Substitutions in a nanobody against a BrnT family toxin

The target is a BrnT family toxin from Alphaproteobacteria: MEIEFDPEKDARNRAERGLPFLLIVHVLAGMVGEYEDTRRDYGETRMTVFGLVNGRLLTATYTRRGDVIRVISLRKANEREQRKWLKRE

The starting nanobody, numbered sequentially along its chain, is: EVQLVESGGGLVQPGGSLTLSCAASGFTSSIPSAAWYRQAPGKKRELVAGISSGGSTYYMDSVKGRFTISRDNAKNSVYLQMNSLRAEDTAVYYCATLNSGYPLKQSDLEKNLLWGQGTLVTVSS

Here is the predicted structure of the unmutated complex.
Amino acid sequence: MEIEFDPEKDARNRAERGLPFLLIVHVLAGMVGEYEDTRRDYGETRMTVFGLVNGRLLTATYTRRGDVIRVISLRKANEREQRKWLKRE
Amino acid sequence: EVQLVESGGGLVQPGGSLTLSCAASGFTSSIPSAAWYRQAPGKKRELVAGISSGGSTYYMDSVKGRFTISRDNAKNSVYLQMNSLRAEDTAVYYCATLNSGYPLKQSDLEKNLLWGQGTLVTVSS
């Protein structure tokens, strides 16, 4: 599995949020939930994943083409998302 | 089959330094993205630092400025230089890489990563 991303978007995310896009490896490893954006059908699967990294819920949006994952965004989950994905119902 | 073997752990006084090594075998090329996790007694494993296949590094806030991760592709090895060690750094340190399987298993960190056996670091007066 290979990870791709726009280097300038990654640099901005590091500077503004303190979250390098390579953290997606650990978001995926600690995944608690995911969903597919089926409204986009251009030969690419777009996914949103939620995962725990050191007890913090992070979320990333990515596309997948074979064994390549391209990171679109990565951020901390907001309070609504934390209640949704960390609450068992 | 891919294997990761950690070494370099030991007993050190607060303020001391250690270098951990992670040797990889079974890869057909250089080790891919790798990370160091640690687990203190009674606690969950936590990410400490990571390095991409291209050499980009990242650190968790608890170790930033004190720890340095590096790699040597010719030796298929990843290193963690730990400086200014503190009692709270006491843990078993694990080298890890992403398991090649996809899709990943929900809520299953231990199966989603390939782990070494761990090396114990004890920071004590």
């Amino acid at each position: 599995m290979e990870i791709e991303f726009d280097p300038e978007k990654d640099a901005r995310n590091r500077a503004e949020r303190g979250l390098p896009f390579l953290l997606i490896v650990h978001v995926l490893a600690g995944m608690v939930g995911e969903y597919e954006d089926t409204r986009r059908d251009y030969g690419e699967t777009r996914m949103t994943v939620f995962g725990l990294v050191n007890g913090r819920l992070l979320t990333a949006t990515y596309t997948r083409r074979g064994d390549v994952i391209r990171v679109i965004s990565l951020r901390k989950a907001n309070e609504r998302e934390q209640r949704k994905w960390l609450k068992r119902e | 089959e891919v294997q990761l073997v950690e070494s370099g752990g030991g007993l050190v006084q607060p303020g001391g330094s250690l270098t951990l090594s992670c040797a990889a075998s079974g890869f057909t090329s250089s080790i891919p993205s790798a990370a160091w996790y640690r687990q203190a007694p009674g606690k969950k494993r936590e990410l400490v630092a990571g390095i991409s296949s291209g050499g980009s590094t990242y650190y968790m806030d608890s170790v930033k400025g004190r720890f340095t991760i590096s790699r040597d592709n010719a030796k298929n090895s990843v290193y963690l230089q730990m400086n200014s060690l503190r009692a709270e750094d006491t843990a078993v340190y694990y080298c890890a890489t992403l398991n090649s399987g996809y899709p990943l298993k929900q809520s299953d960190l231990e199966k989603n990563l390939l782990w070494g056996q761990g090396t114990l670091v004890t920071v004590s007066s």

All structures and changes in binding described here come from computation, and none has been measured.

The first mutant, Y58R/Y102V/L104Y, is a far poorer predicted binder than the starting design. In the start, the nanobody's Y58, in CDR2, lies against target P20, L22, L23 and H26 and hydrogen-bonds to that histidine. In CDR3, Y102 meets target M1 and R64 and hydrogen-bonds to target Y62, while L104 rests on target L28. The mutant cannot be placed reliably on the toxin. A charged arginine probably suits the leucine-rich patch badly, but any of the three substitutions could be responsible.

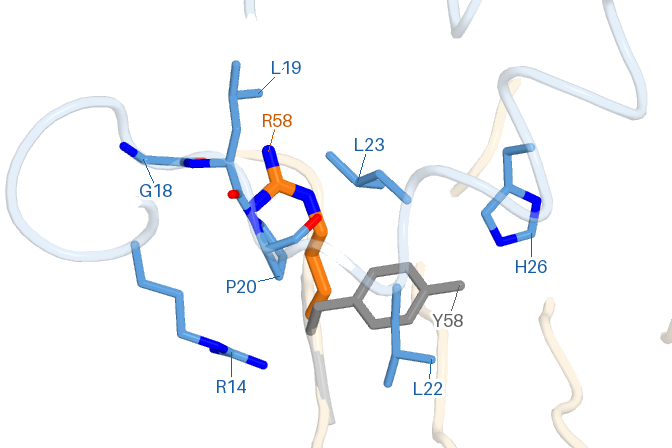
Y58R overlaid on the earlier pose near target P20, L22, L23 and H26, with the old side chain in gray, the new one in orange and target residues in blue. Only one of the repeated predictions is pictured each time, with dashes for its possible hydrogen bonds; some don't hold up in repeat predictions, and the text doesn't count them.

With S52L/L98V/N112M, the modelled interface deteriorates sharply. Beforehand, S52 in CDR2 touches target L22, L98 in CDR3 sits against target M1 and V25, and N112, also in CDR3, hydrogen-bonds to the backbone of target A29. Methionine lacks the amide for that bond and valine has less reach than leucine, though the mutant yields no dependable structure to test either explanation.

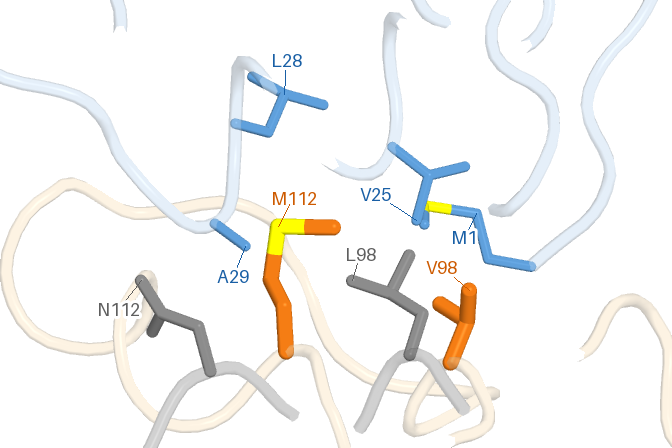
L98V and N112M beside target M1, V25, L28 and A29.

A35K/Y58D/N112D is predicted to be strongly deleterious. It puts charges in place of the Y58 ring, the N112 amide and the small CDR1 residue A35, which only grazes target H26. The new contacts are uncertain, but burying charges against a largely nonpolar surface is likely to be costly.

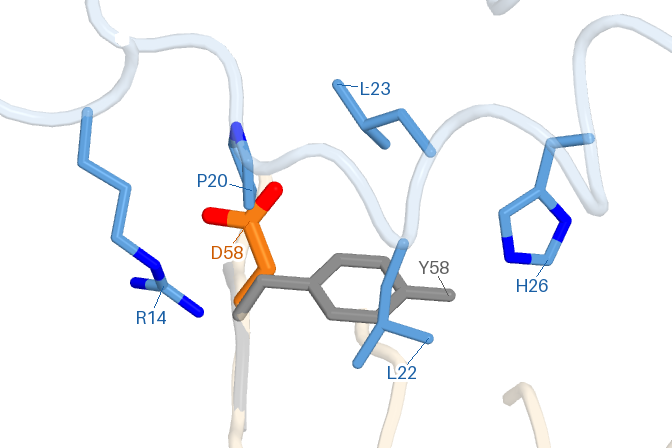
Y58D overlaid on the earlier pose, with target R14, P20, L22, L23 and H26.

Y58H on its own gives a much poorer predicted binder, with no well-defined position on the target. Histidine is aromatic and can form hydrogen bonds, but it is smaller and more polar than tyrosine. It presumably cannot both cover target P20, L22 and L23 and reach target H26.

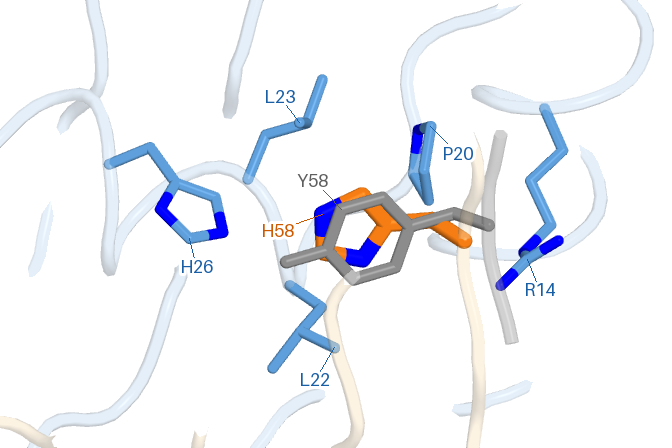
Y58H among target R14, P20, L22, L23 and H26.

With S33V/Q106P/L109W, the modelled interface improves, and this mutant becomes the running best. In CDR1, S33 has no stable target contact, whereas V33 brushes target L22. In CDR3, Q106 lies against target M31 and V32, and P106 keeps the M31 contact. W109 touches target A29 more lightly than leucine does, and the nanobody's L104 loses target L28. These contacts do not explain the gain. Proline may stiffen the loop, or valine may suit its nonpolar surroundings, but neither is tested alone.

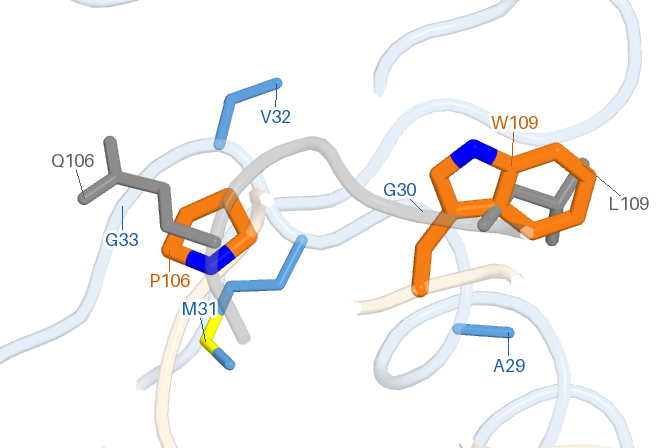
L109W and Q106P along target residues A29 to G33.

Adding A34I, in CDR1, is predicted to be beneficial, and it is carried forward. Neither alanine nor isoleucine makes lasting contact with the toxin here, but several CDR3 contacts appear. L98 reaches target A29, L104 returns to target L28, and S107 shows the backbone-to-backbone hydrogen bond with target M31 seen in the start. The larger side chain may fill space within the nanobody and so steady its binding loops.

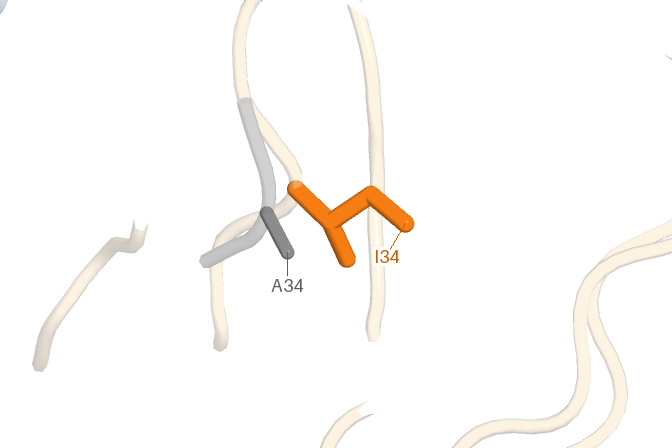
A34I, with no target residue close enough to be drawn.

S56F/Y58A/L98F is a far poorer predicted binder than this running best. S56, in CDR2, only skims target L22, while L98 fits against target M1, V25 and A29. Both become bulky rings as position 58 loses its own, and no trustworthy complex emerges. Given Y58H, removing the tyrosine could be enough to account for this.

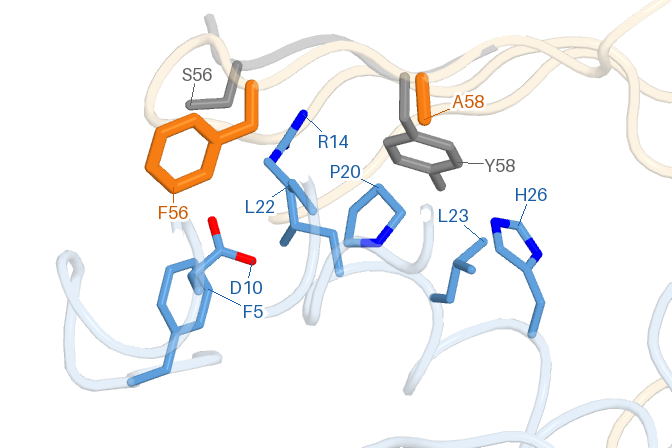
Y58A and S56F overlaid on the earlier pose, near target F5, P20, L22, L23 and H26.

The single substitution A35N is predicted to be very harmful. Alanine makes only glancing contact with target H26, yet with asparagine the nanobody has no clear placement. The likely reason is that this spot has little room for a larger side chain, so a faint contact need not mean a position is free to change.

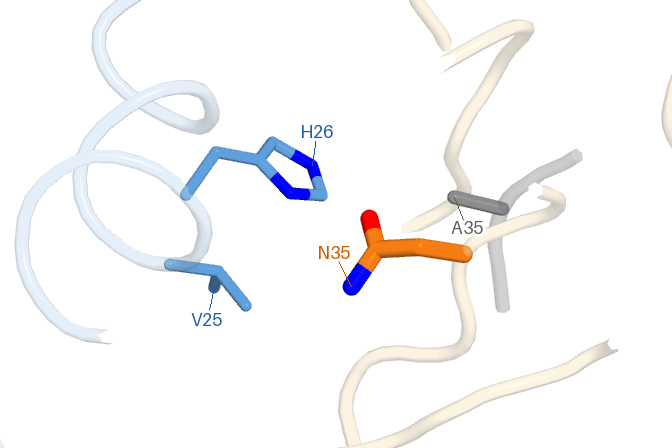
A35N next to target V25 and H26.

Under N112D alone, the modelled interface deteriorates. Asparagine rests on target A29 and hydrogen-bonds to its backbone, whereas aspartate holds no stable contact. The nanobody shifts, bringing W109 onto target M1 and L28, while L98, L104 and P106 lose target A29, L28 and V32 respectively. Aspartate has nearly the same shape as asparagine but cannot donate a hydrogen bond to a backbone carbonyl, which suggests that the amide anchors this part of CDR3.

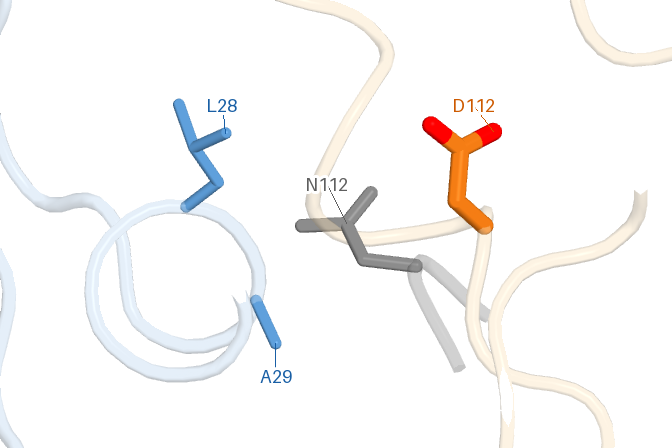
N112D beside target L28 and A29.

S52V/K105I/P106V makes a much poorer predicted binder. In the running best, S52 meets target L22, K105 in CDR3 grazes target M31, and P106 lies against target M31 and V32. The mutant docks differently, with V52 just reaching target V25, I105 lacking a regular partner, and V106 against target L19, R56 and K76. Three branched hydrophobic residues evidently do not preserve the original fit, though their effects cannot be separated.

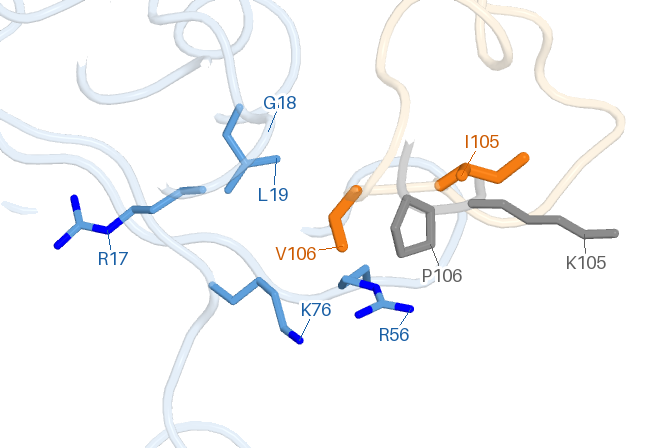
P106V and K105I near target L19, R56 and K76, with the old binder overlaid on the new pose.

S30M/A35Y/W109Y is predicted to be highly deleterious. Position 30, in CDR1, gives up a faint contact with target M1, but the other two gain contacts. Y35 lies against target L22, V25 and H26 and hydrogen-bonds to the L22 backbone, and Y109 meets target L28 and A29. The nanobody also shifts. Although S56 and L98 pick up target D10 and I3, V33 loses its contact with target V25, and Y58 loses both target L22 and its hydrogen bond to target H26. Bulk at position 35 may be displacing more valuable interactions.

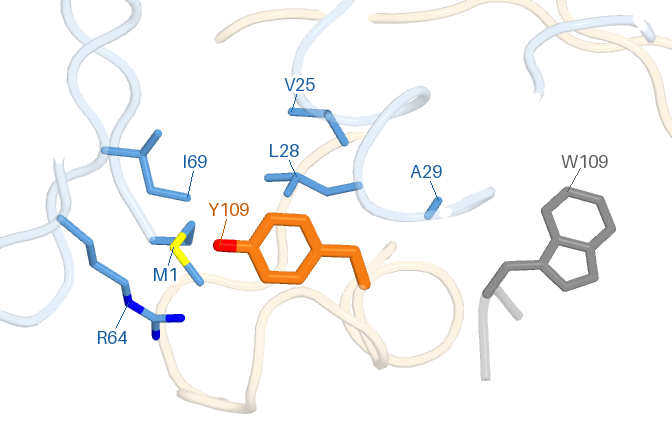
W109Y near target M1, V25, L28 and A29, with the old binder overlaid on the new pose.

With S52L/S56W/Y58W, the modelled interface deteriorates severely. All three CDR2 positions border target L22 in the running best, and all three grow larger. Crowding is a plausible cause, as is the loss of the tyrosine hydroxyl, but the predicted complex is too uncertain to tell.

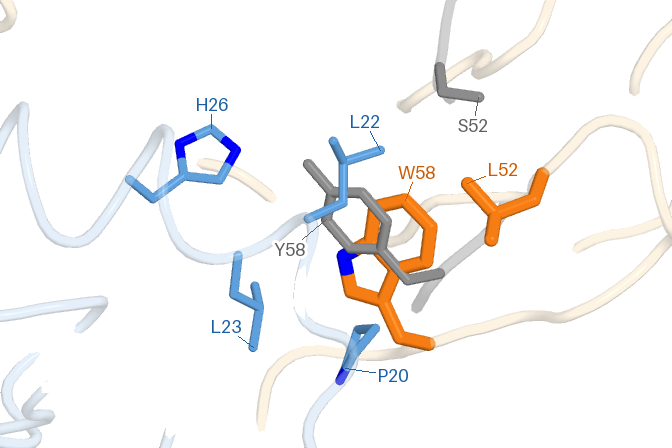
Y58W and S52L with target P20, L22, L23 and H26.

V33I/T57S/Y58F is a far poorer predicted binder, conservative though each substitution is. I33 keeps target V25 and adds target I3. In CDR2, T57 has a backbone hydrogen bond to target R14 that fades to a slight touch with serine. F58 covers the same target residues as tyrosine but cannot hydrogen-bond to target H26. Elsewhere, W109 gains target G30 and L98 loses target A29. The missing hydrogen bonds are the likeliest explanation, hinting that a ring alone is not enough at position 58.

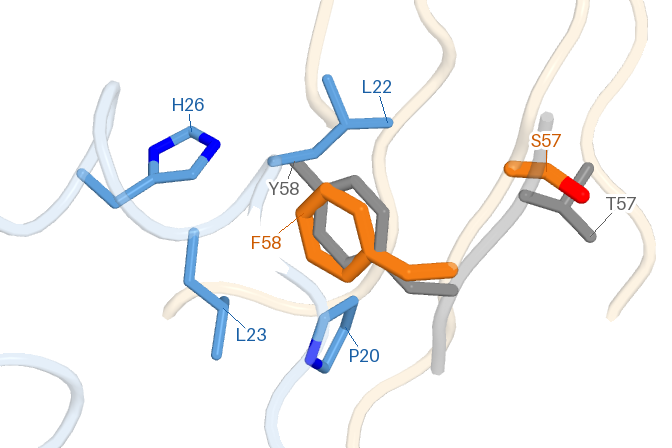
Y58F and T57S with target P20, L22, L23 and H26.

S56D/S107G/W109L is a better predicted binder and takes over as the running best. Position 109 returns to leucine, which sits firmly against target A29 where tryptophan only brushes A29 and G30. G107 keeps the backbone hydrogen bond with target M31, which needs no side chain, and D56 lightly touches target F5 and L22. A neater fit of leucine or the added backbone freedom of glycine could help, but the gain belongs to the three together.

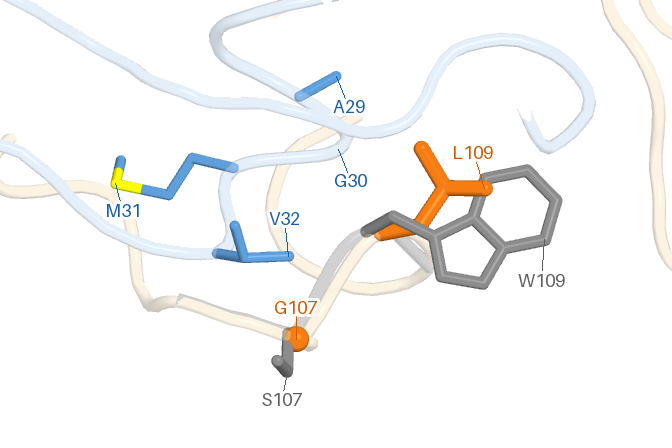
W109L and S107G beside target A29, G30, M31 and V32.

Against the new running best, L98F/P106S/L113I is predicted to be harmful. F98 keeps target V25 and A29 and trades target M1 for H26, while I113, in CDR3, meets target A29 as leucine does. S106 loses target V32 and retains only a faint contact with target M31, and the backbone bond between the nanobody's G107 and target M31 disappears. This would fit a role for proline in shaping the loop, although the other substitutions may contribute.

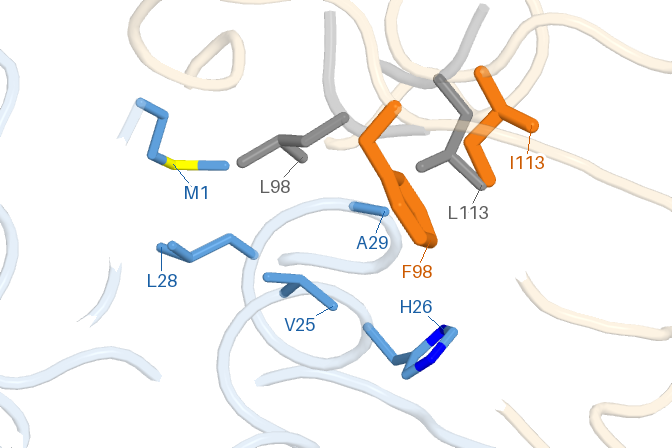
L98F and L113I among target M1, V25, H26, L28 and A29.

D56I is predicted to be neutral, so aspartate stays. Isoleucine settles against target L22, where aspartate only skims target F5 and L22. The closer hydrophobic contact brings no clear benefit, perhaps because this position lies at the rim of the interface.

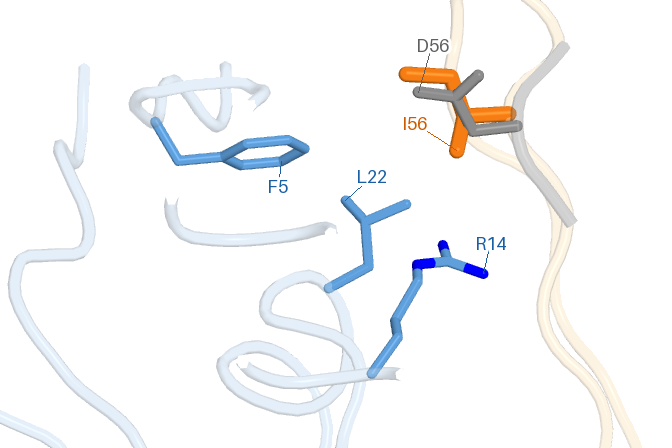
D56I near target F5, R14 and L22.

S53T, in CDR2, leaves predicted binding about the same and is not kept. Serine's slight contact with target E2 goes, and the nanobody's S100 comes to rest on target M1. These changes may be minor or may offset each other.

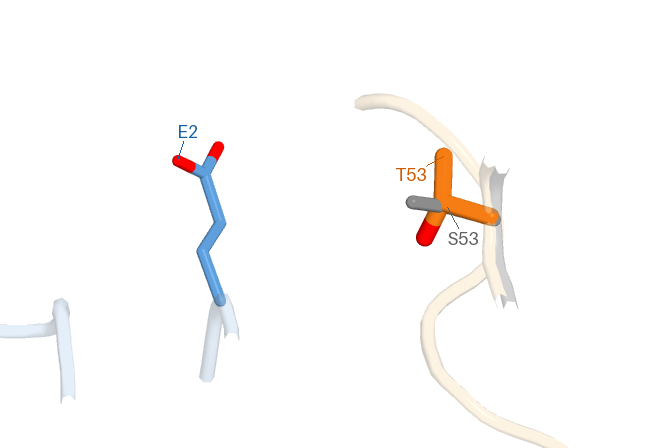
S53T near target E2.

L109R is predicted to be harmless but no help, and leucine remains. Arginine keeps the contact with target A29, probably through the nonpolar part of its side chain, and adds a hydrogen bond to the backbone of target L52. The cost of drawing a flexible, charged group out of water may cancel what that bond offers.

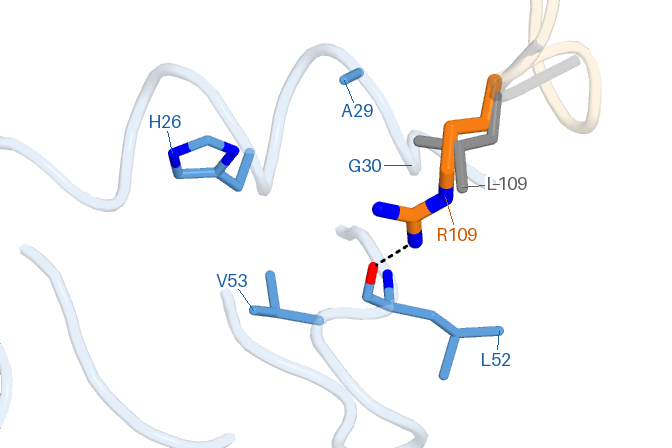
L109R with target H26, A29, G30, L52 and V53.

The best design overall carries S33V/A34I/S56D/Q106P/S107G and is a far better predicted binder than the start, with a confidently modelled interface. Its sequence is: EVQLVESGGGLVQPGGSLTLSCAASGFTSSIPVIAWYRQAPGKKRELVAGISSGGDTYYMDSVKGRFTISRDNAKNSVYLQMNSLRAEDTAVYYCATLNSGYPLKPGDLEKNLLWGQGTLVTVSS

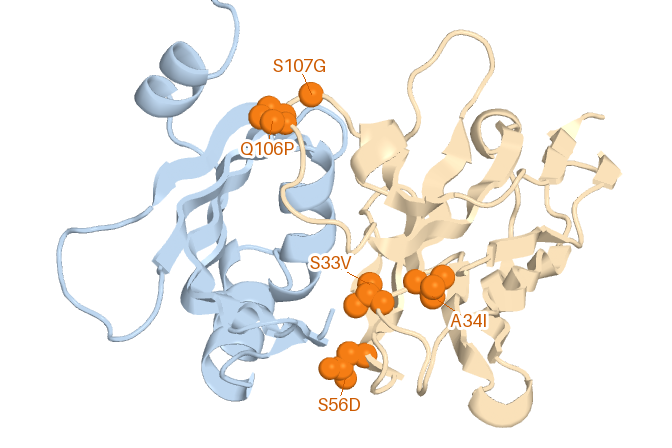
The whole final complex, with the target in pale blue, the nanobody in pale orange and the side chains that differ from the start as orange spheres.

The predictions favor a binder that covers the toxin's largely nonpolar helical surface from L22 to A29 and secures it with well-placed hydrogen bonds. The clearest preference is for tyrosine at nanobody position 58, with its ring over target P20, L22 and L23 and its hydroxyl bonded to target H26. Framework residues Y37 and L47, never varied here, also meet that histidine. Nearby, the nanobody's S52 touches target L22, and T57 makes a backbone hydrogen bond to target R14.

Further along, the favored design uses medium-sized aliphatic side chains: V33 and L98 on target V25, L104 on target L28, and L98, L109 and L113 around target A29. Asparagine at 112 bonds to the backbone of target A29, P106 lies against target M31 and V32, and G107 pairs with the backbone of target M31. Isoleucine at 34 is predicted to help without any steady contact of its own.

Nanobody positions 53, 56 and 109 tolerate some variation. The predictions argue against replacing Y58, enlarging A35 or turning the N112 amide into an acid, and they do not reward new contacts that come at the expense of the existing hydrogen bonds.